User: The target is a HEPN domain-containing protein from Pyrobaculum: MPPVHPKWLERHVRHMEEALRGAERGDAQWACYNAYVAVRALLMGLQGYDPYAPLPLLTALPSLVKKVVGNPAEGVLECAYCLERRLHDPDAVKCVKCADVISQALFPASTQWAR

The starting binder is a 94-residue minibinder: SRDERAAKDLLAMVKALTRRLAELKKLAKKNPGKVDKKKYKKAKKLLKEAKKVAKKVKKDPKPSPKRSARSEKLGDLIDEVLDLQIIVRNKIEA

Co-folded model of the target and the binder:
Amino acid sequence: MPPVHPKWLERHVRHMEEALRGAERGDAQWACYNAYVAVRALLMGLQGYDPYAPLPLLTALPSLVKKVVGNPAEGVLECAYCLERRLHDPDAVKCVKCADVISQALFPASTQWAR
Amino acid sequence: SRDERAAKDLLAMVKALTRRLAELKKLAKKNPGKVDKKKYKKAKKLLKEAKKVAKKVKKDPKPSPKRSARSEKLGDLIDEVLDLQIIVRNKIEA
Repeated sequence: MPPVHPKWLERHVRHMEEALRGAERGDAQWACYNAYVAVRALLMGLQGYDPYAPLPLLTALPSLVKKVVGNPAEGVLECAYCLERRLHDPDAVKCVKCADVISQALFPASTQWAR
Repeated sequence: SRDERAAKDLLAMVKALTRRLAELKKLAKKNPGKVDKKKYKKAKKLLKEAKKVAKKVKKDPKPSPKRSARSEKLGDLIDEVLDLQIIVRNKIEA
């Protein structure tokens, strides 16, 4: 697999930090939307998308997770469905937790690459 | 409808980004030497485009492939504006 472009990792971290700021402020919509964007950035990077090119038509988050992970655990898929519905009855804590669960499922490979 | 609720949530994000742009303008005015001017101008341009797409999404409440494509475009614009605004704000505050 090609290495993840550092701009995608920067976007991931930036939006996770903003999601946490949203959760601290009680802004569930902001927290959930940023959590979604953070996970999508990591998935785009793992698929080798150019961070400077126009974004492709969005694929549903559960489908992206399946494409990258192959056979993801059911809990990981449930988190992907949660974040896909990011703006439907948002819960800041749940959205941040879901982003962490998905990121942990993706990061074993990126941790290995970082070495 | 439930499709109208999804569109309503995207419209709410455009409003949130508009308010945050106003806050960013105040920060930029106070700290002109710390402003990434290229990203700041792009954030303004793309938010204006997002507002145009948002109007079209609001006018067509029924589900359709055309509505879905516009909603996805709106989602992409929101994501990019969000990222640019955060980058610009973080540089000013660094």

Where do they meet?

Model: Binder helices 1 and 3 lie across a helical face of the target around W30 and Y33. Charged target residues, including R14, E18, D27 and R40, border that patch, as do loops around L58 and L87. All structures and binding outcomes here are computational estimates, and none has been measured. Each mutant is compared with the parent sequence, meaning the best design so far.

User: Is L82->D a gain-of-affinity mutation?

Model: No, it sharply reduces predicted affinity. Binder L82, on helix 3, nestles among target H15, W30, Y33 and N34, and with aspartate the binder cannot be placed reliably. Burying a charge among these rings is probably too costly.

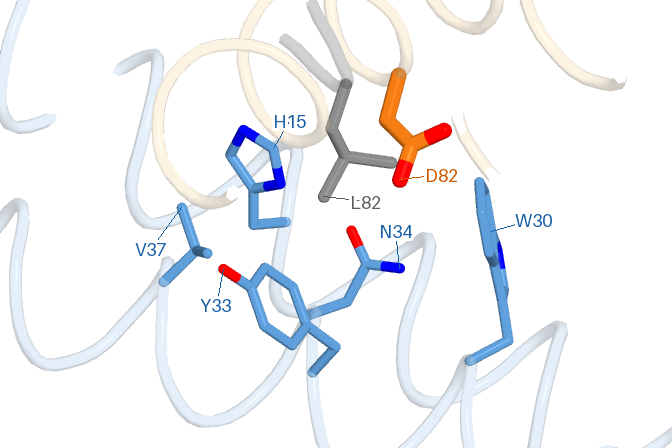
L82->D laid onto the parent's pose, with the old side chain gray, the new one orange, and target H15, W30, Y33, N34 and V37 blue. Only one of the repeated predictions is pictured each time, with dashes for its possible hydrogen bonds; the description keeps to bonds found in a majority of the models.

User: Compare the D83->E mutant with the parent sequence: which binds more tightly?

Model: The parent sequence, by a wide predicted margin. Binder D83, on helix 3, forms salt bridges with target R11 and R14 and a hydrogen bond with H15. Glutamate keeps the charge but yields no dependable complex, suggesting that its extra length does not fit.

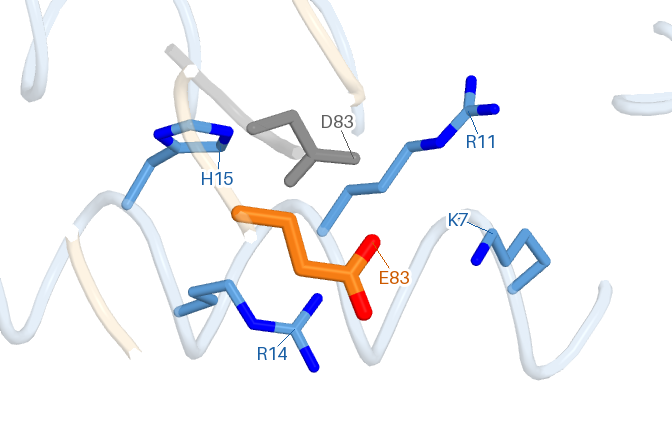
D83->E with target K7, R11, R14 and H15.

User: If the D83->S mutant were made, would it lose grip on the target?

Model: Yes, its grip is expected to loosen greatly, and its placement becomes uncertain. Serine is short and neutral, so it cannot replace those salt bridges. Together with the glutamate result, this suggests that position 83 needs both negative charge and a particular reach.

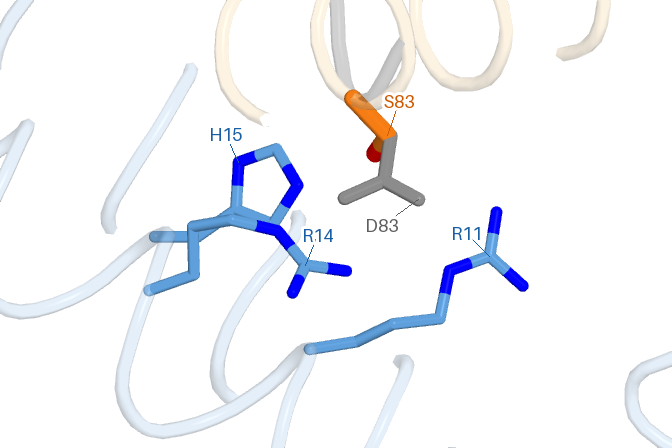
D83->S laid onto the parent's pose, with target R11, R14 and H15.

User: I'm curious whether I78->V leaves the target bound more firmly.

Model: Yes, far more firmly in the prediction. Both residues rest against target Y33 from helix 3. Elsewhere, binder R2 gains a hydrogen bond to the target's L58 backbone and a salt bridge with E84, binder A16 meets target W30, and binder D83 loses its bridge to target R11. The smaller side chain may let the helices settle differently. This mutant becomes the parent sequence.

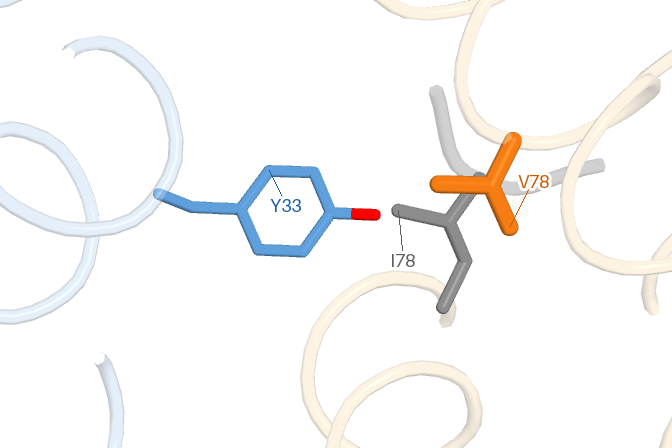
I78->V with target Y33.

User: Does R20->I improve affinity?

Model: No, computed affinity falls steeply. Binder R20, on helix 1, lies against target W30 and pairs with D27, although the target's positive R25 is close. Isoleucine gives no trustworthy binding arrangement, plausibly because a short, branched hydrocarbon cannot supply the salt bridge.

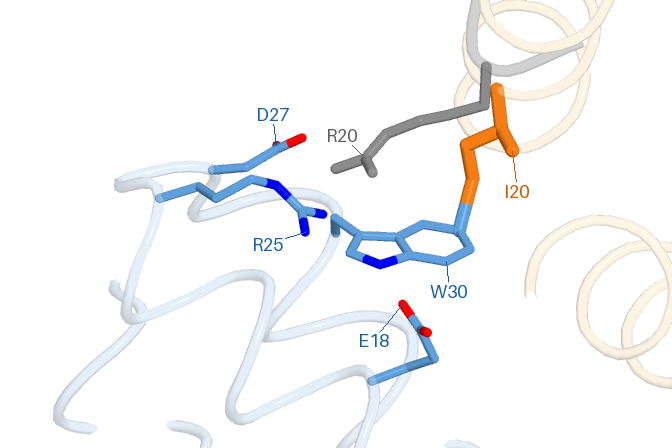
R20->I with target E18, R25, D27 and W30.

User: Which binds more tightly, the R20->L mutant or the parent sequence?

Model: The parent sequence is predicted to bind much more tightly. Leucine also leaves the complex unresolved. Moving the branch point rescues nothing, which again points to arginine's charge and its reach toward target D27.

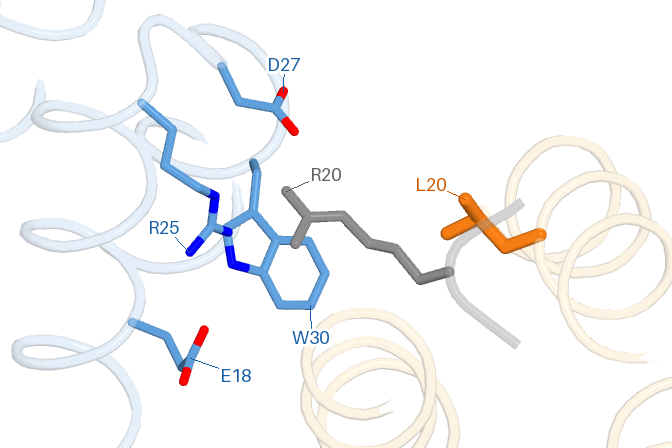
R20->L with target E18, R25, D27 and W30.

User: Would R2->Y loosen the binder's grip?

Model: No, the modelled grip stays about the same. Binder R2, early in helix 1, hydrogen-bonds to the backbone of target L58 and T59, touches A60 and pairs with E84. Tyrosine only leans on E84, so those polar contacts appear dispensable. The parent sequence keeps R2.

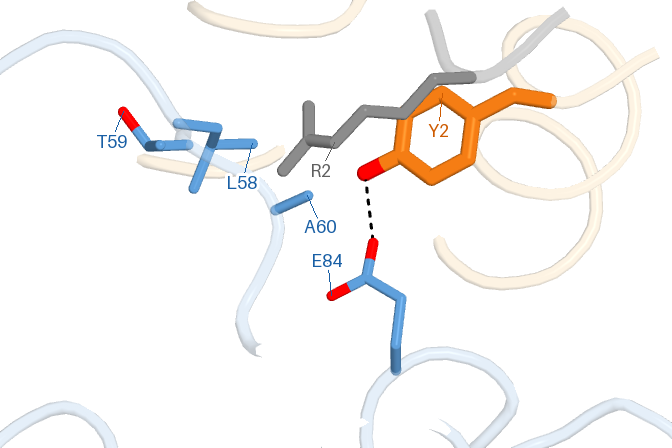
R2->Y with target L58, T59, A60 and E84.

User: Does R89->Y leave the target more firmly bound?

Model: No, much less firmly, according to the prediction. Binder R89, on helix 3, forms a salt bridge with target E18 and lies against R21 despite their like charges. With tyrosine, no convincing complex emerges, probably because the pairing with E18 is lost.

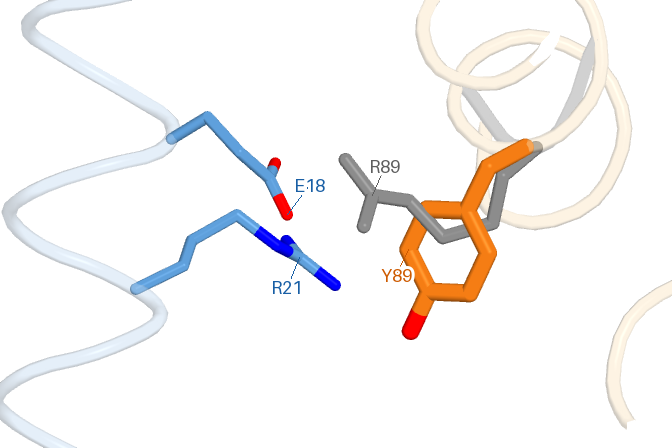
R89->Y laid onto the parent's pose, with target E18 and R21.

User: Is L17->V a gain-of-affinity mutation?

Model: No, it greatly lowers predicted affinity. Either residue touches target W30 from helix 1. However, binder E23 loses its salt bridge to target R25 and binder R89 its packing against target R21, while binder D83 regains its bridge to target R11. The shorter valine may shift how the binder sits.

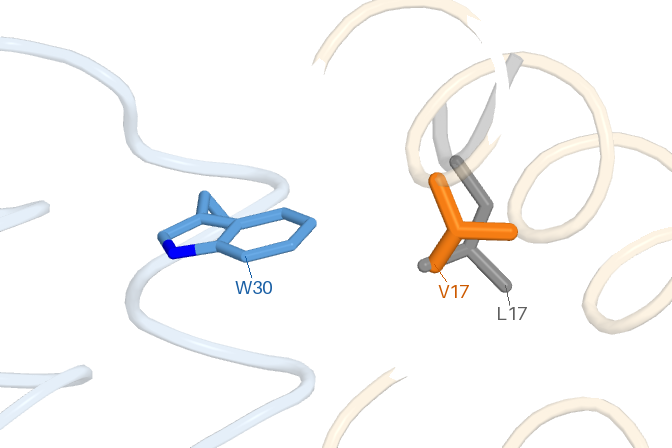
L17->V with target W30.

User: Between the S71->I mutant and the parent sequence, which binds more tightly?

Model: The mutant does, in the prediction. Binder S71, on helix 3, has no lasting contact with the target, while isoleucine just grazes target L58. A nonpolar side chain may suit that leucine, though so light a contact does not fully explain the gain. S71->I joins I78->V in the parent sequence.

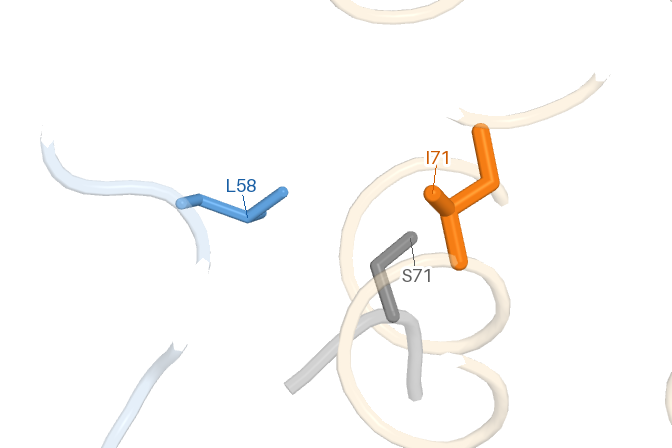
S71->I with target L58.

User: If K8->L were made, would the binder lose grip?

Model: No, its expected grip is essentially unchanged. Neither lysine nor leucine at this helix 1 position steadily engages the target, and K8 stays.

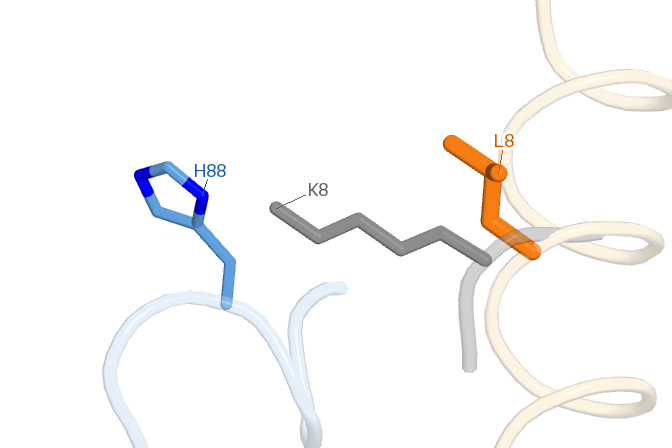
K8->L with target H88.

User: I wonder whether A12->S holds the target more firmly.

Model: No, about as firmly, as modelled. On helix 1, alanine and serine both merely brush target Q29, so the added hydroxyl seems to offer little. The mutation is not carried forward.

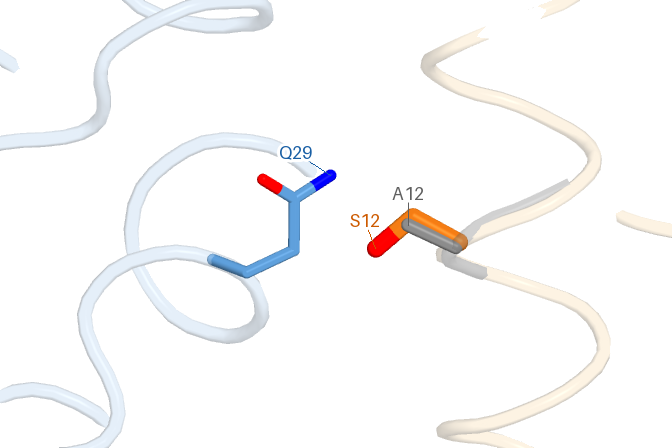
A12->S with target Q29.

User: Does E72->K raise affinity?

Model: No, computed affinity is about the same. Binder E72, on helix 3, rests against target P56, whereas lysine skims L57. This uncharged stretch of loop appears to tolerate either charge, and E72 is retained.

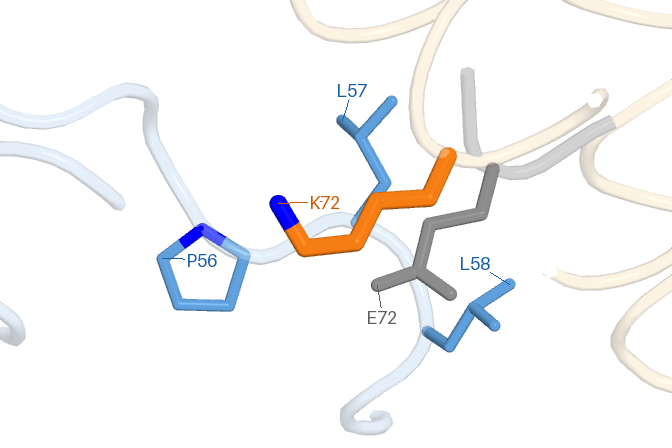
E72->K with target P56, L57 and L58.

User: Compare I86->D with the parent sequence: which binds more tightly?

Model: The parent sequence, and the predicted gap is large. Binder I86, on helix 3, lies against target R14 and E18, and aspartate leaves the binding mode in doubt. Isoleucine probably covers the hydrocarbon stems of these charged residues, while a carboxylate would lose that packing and could repel E18.

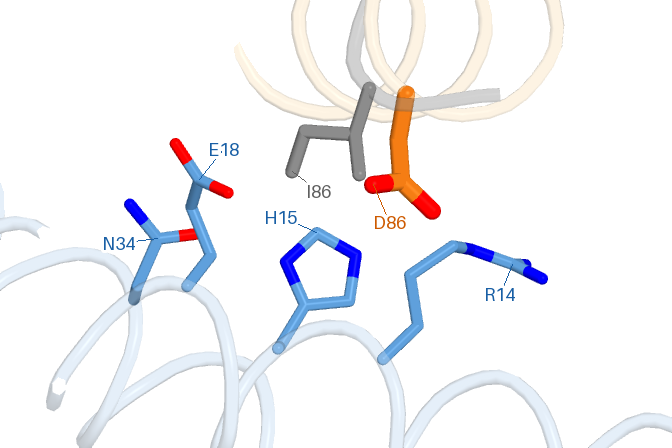
I86->D laid onto the parent's pose, with target R14, H15, E18 and N34.

User: Would the R20->Y mutant lose grip on the target?

Model: Yes, its predicted grip loosens severely. In the current parent sequence, binder R20 bridges to target E18 and D27 and touches R25 and W30. Tyrosine keeps only the W30 contact, so packing alone seems unable to replace the salt bridges.

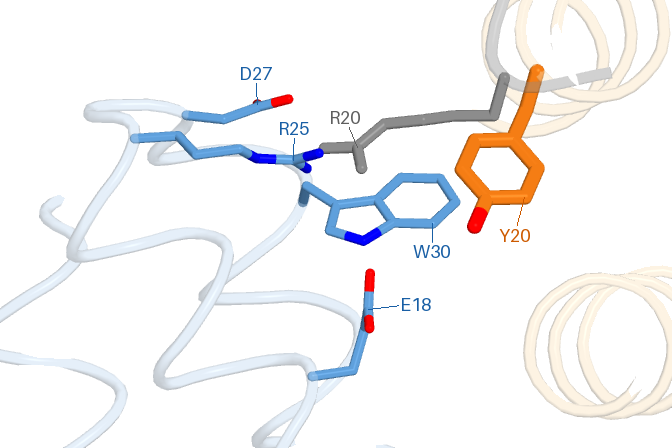
R20->Y with target E18, R25, D27 and W30.

User: I'm curious whether D76->N leaves the target bound more firmly than the parent sequence does.

Model: Yes, firmer binding is predicted. Binder D76, on helix 3, hardly reaches target L55 and L57. Asparagine settles against P54 and L57 and hydrogen-bonds to the L55 backbone, while binder E72 gains a hydrogen bond to the target's L57 backbone. Unlike a carboxylate, an amide can donate to a backbone carbonyl, which may explain the gain. D76->N enters the parent sequence.

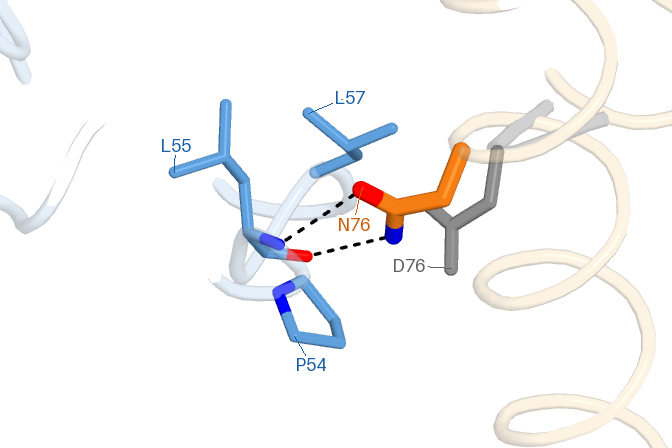
D76->N with target P54, L55 and L57.

User: Is A16->P a gain-of-affinity mutation?

Model: No, predicted affinity is roughly unchanged. Proline keeps alanine's contact with target W30, and the backbone of binder A12 gains a hydrogen bond to target Q29. Proline often disrupts helices, but no net penalty shows here in helix 1. A16 stays.

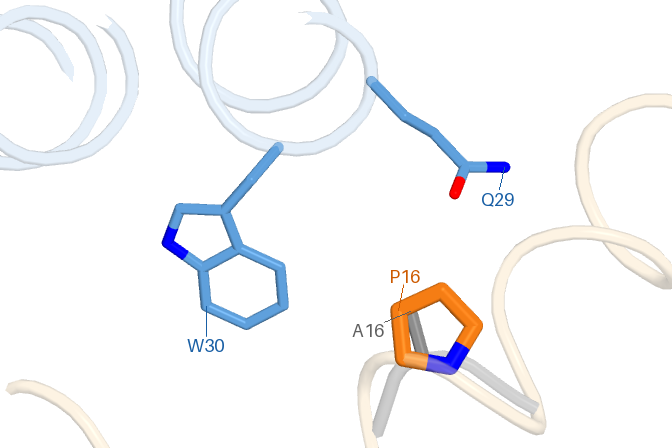
A16->P with target Q29 and W30.

User: Which binds more tightly, the E72->Q mutant or the parent sequence?

Model: Neither; they look equivalent in the predictions. Binder E72 touches target P56 and L58 and hydrogen-bonds to the L57 backbone, while glutamine bonds to the L55 backbone instead. Binder N76 shifts its packing from target L57 to L55, and binder R20 picks up contact with target R25. These exchanges seem to balance, and E72 remains.

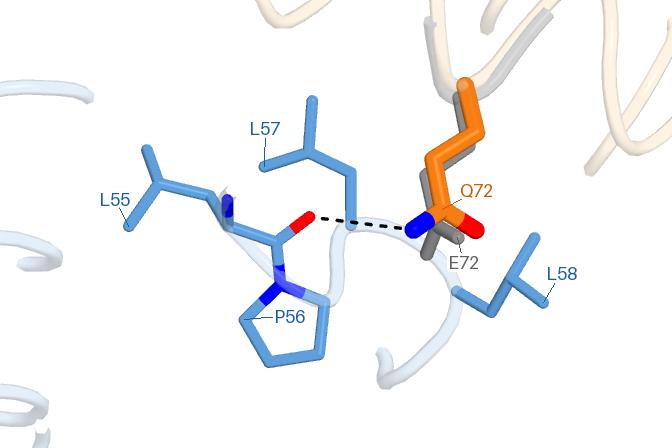
E72->Q with target L55, P56, L57 and L58.

User: Which design ranks best overall?

Model: The one carrying S71->I, D76->N and I78->V, which is predicted to bind far better than the start: SRDERAAKDLLAMVKALTRRLAELKKLAKKNPGKVDKKKYKKAKKLLKEAKKVAKKVKKDPKPSPKRSARIEKLGNLVDEVLDLQIIVRNKIEA

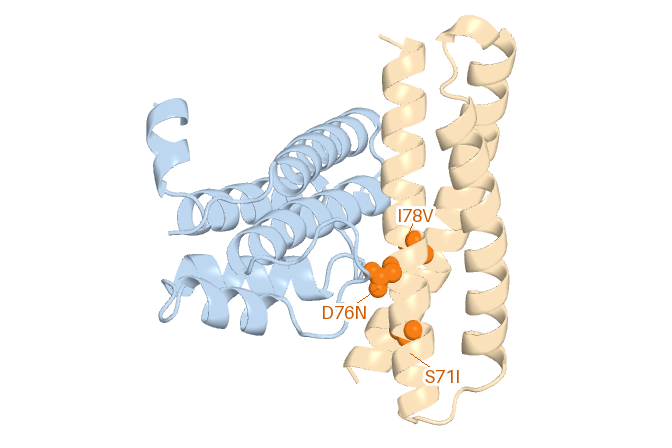
The final complex, with the target pale blue, the binder pale orange, and binder I71, N76 and V78 as orange spheres.

User: What does this target want from a binder?

Model: The predictions favor nonpolar packing around target W30 and Y33, with leucine at binder positions 17 and 82 and valine rather than isoleucine at 78. Beside that patch, they favor binder I86 against target R14 and E18.

They also favor well-placed charges: binder D83 facing target R14 and H15, binder R20 facing target D27, and binder R89 facing target E18. Binder M13 on the aromatic patch and binder D79 against target Y33 and R40 belong to the interface too, but are untested. Near the target loop from P54 to L58, the preference is for isoleucine at binder position 71 and a neutral amide at 76.

The predictions argue against aspartate at binder positions 82 or 86, shortening L17, lengthening D83 or trimming it to serine, and trading R20 or R89 for uncharged, hydrophobic side chains. Positions 2, 8, 12, 16 and 72 tolerate the mutations tried, without a clear predicted gain.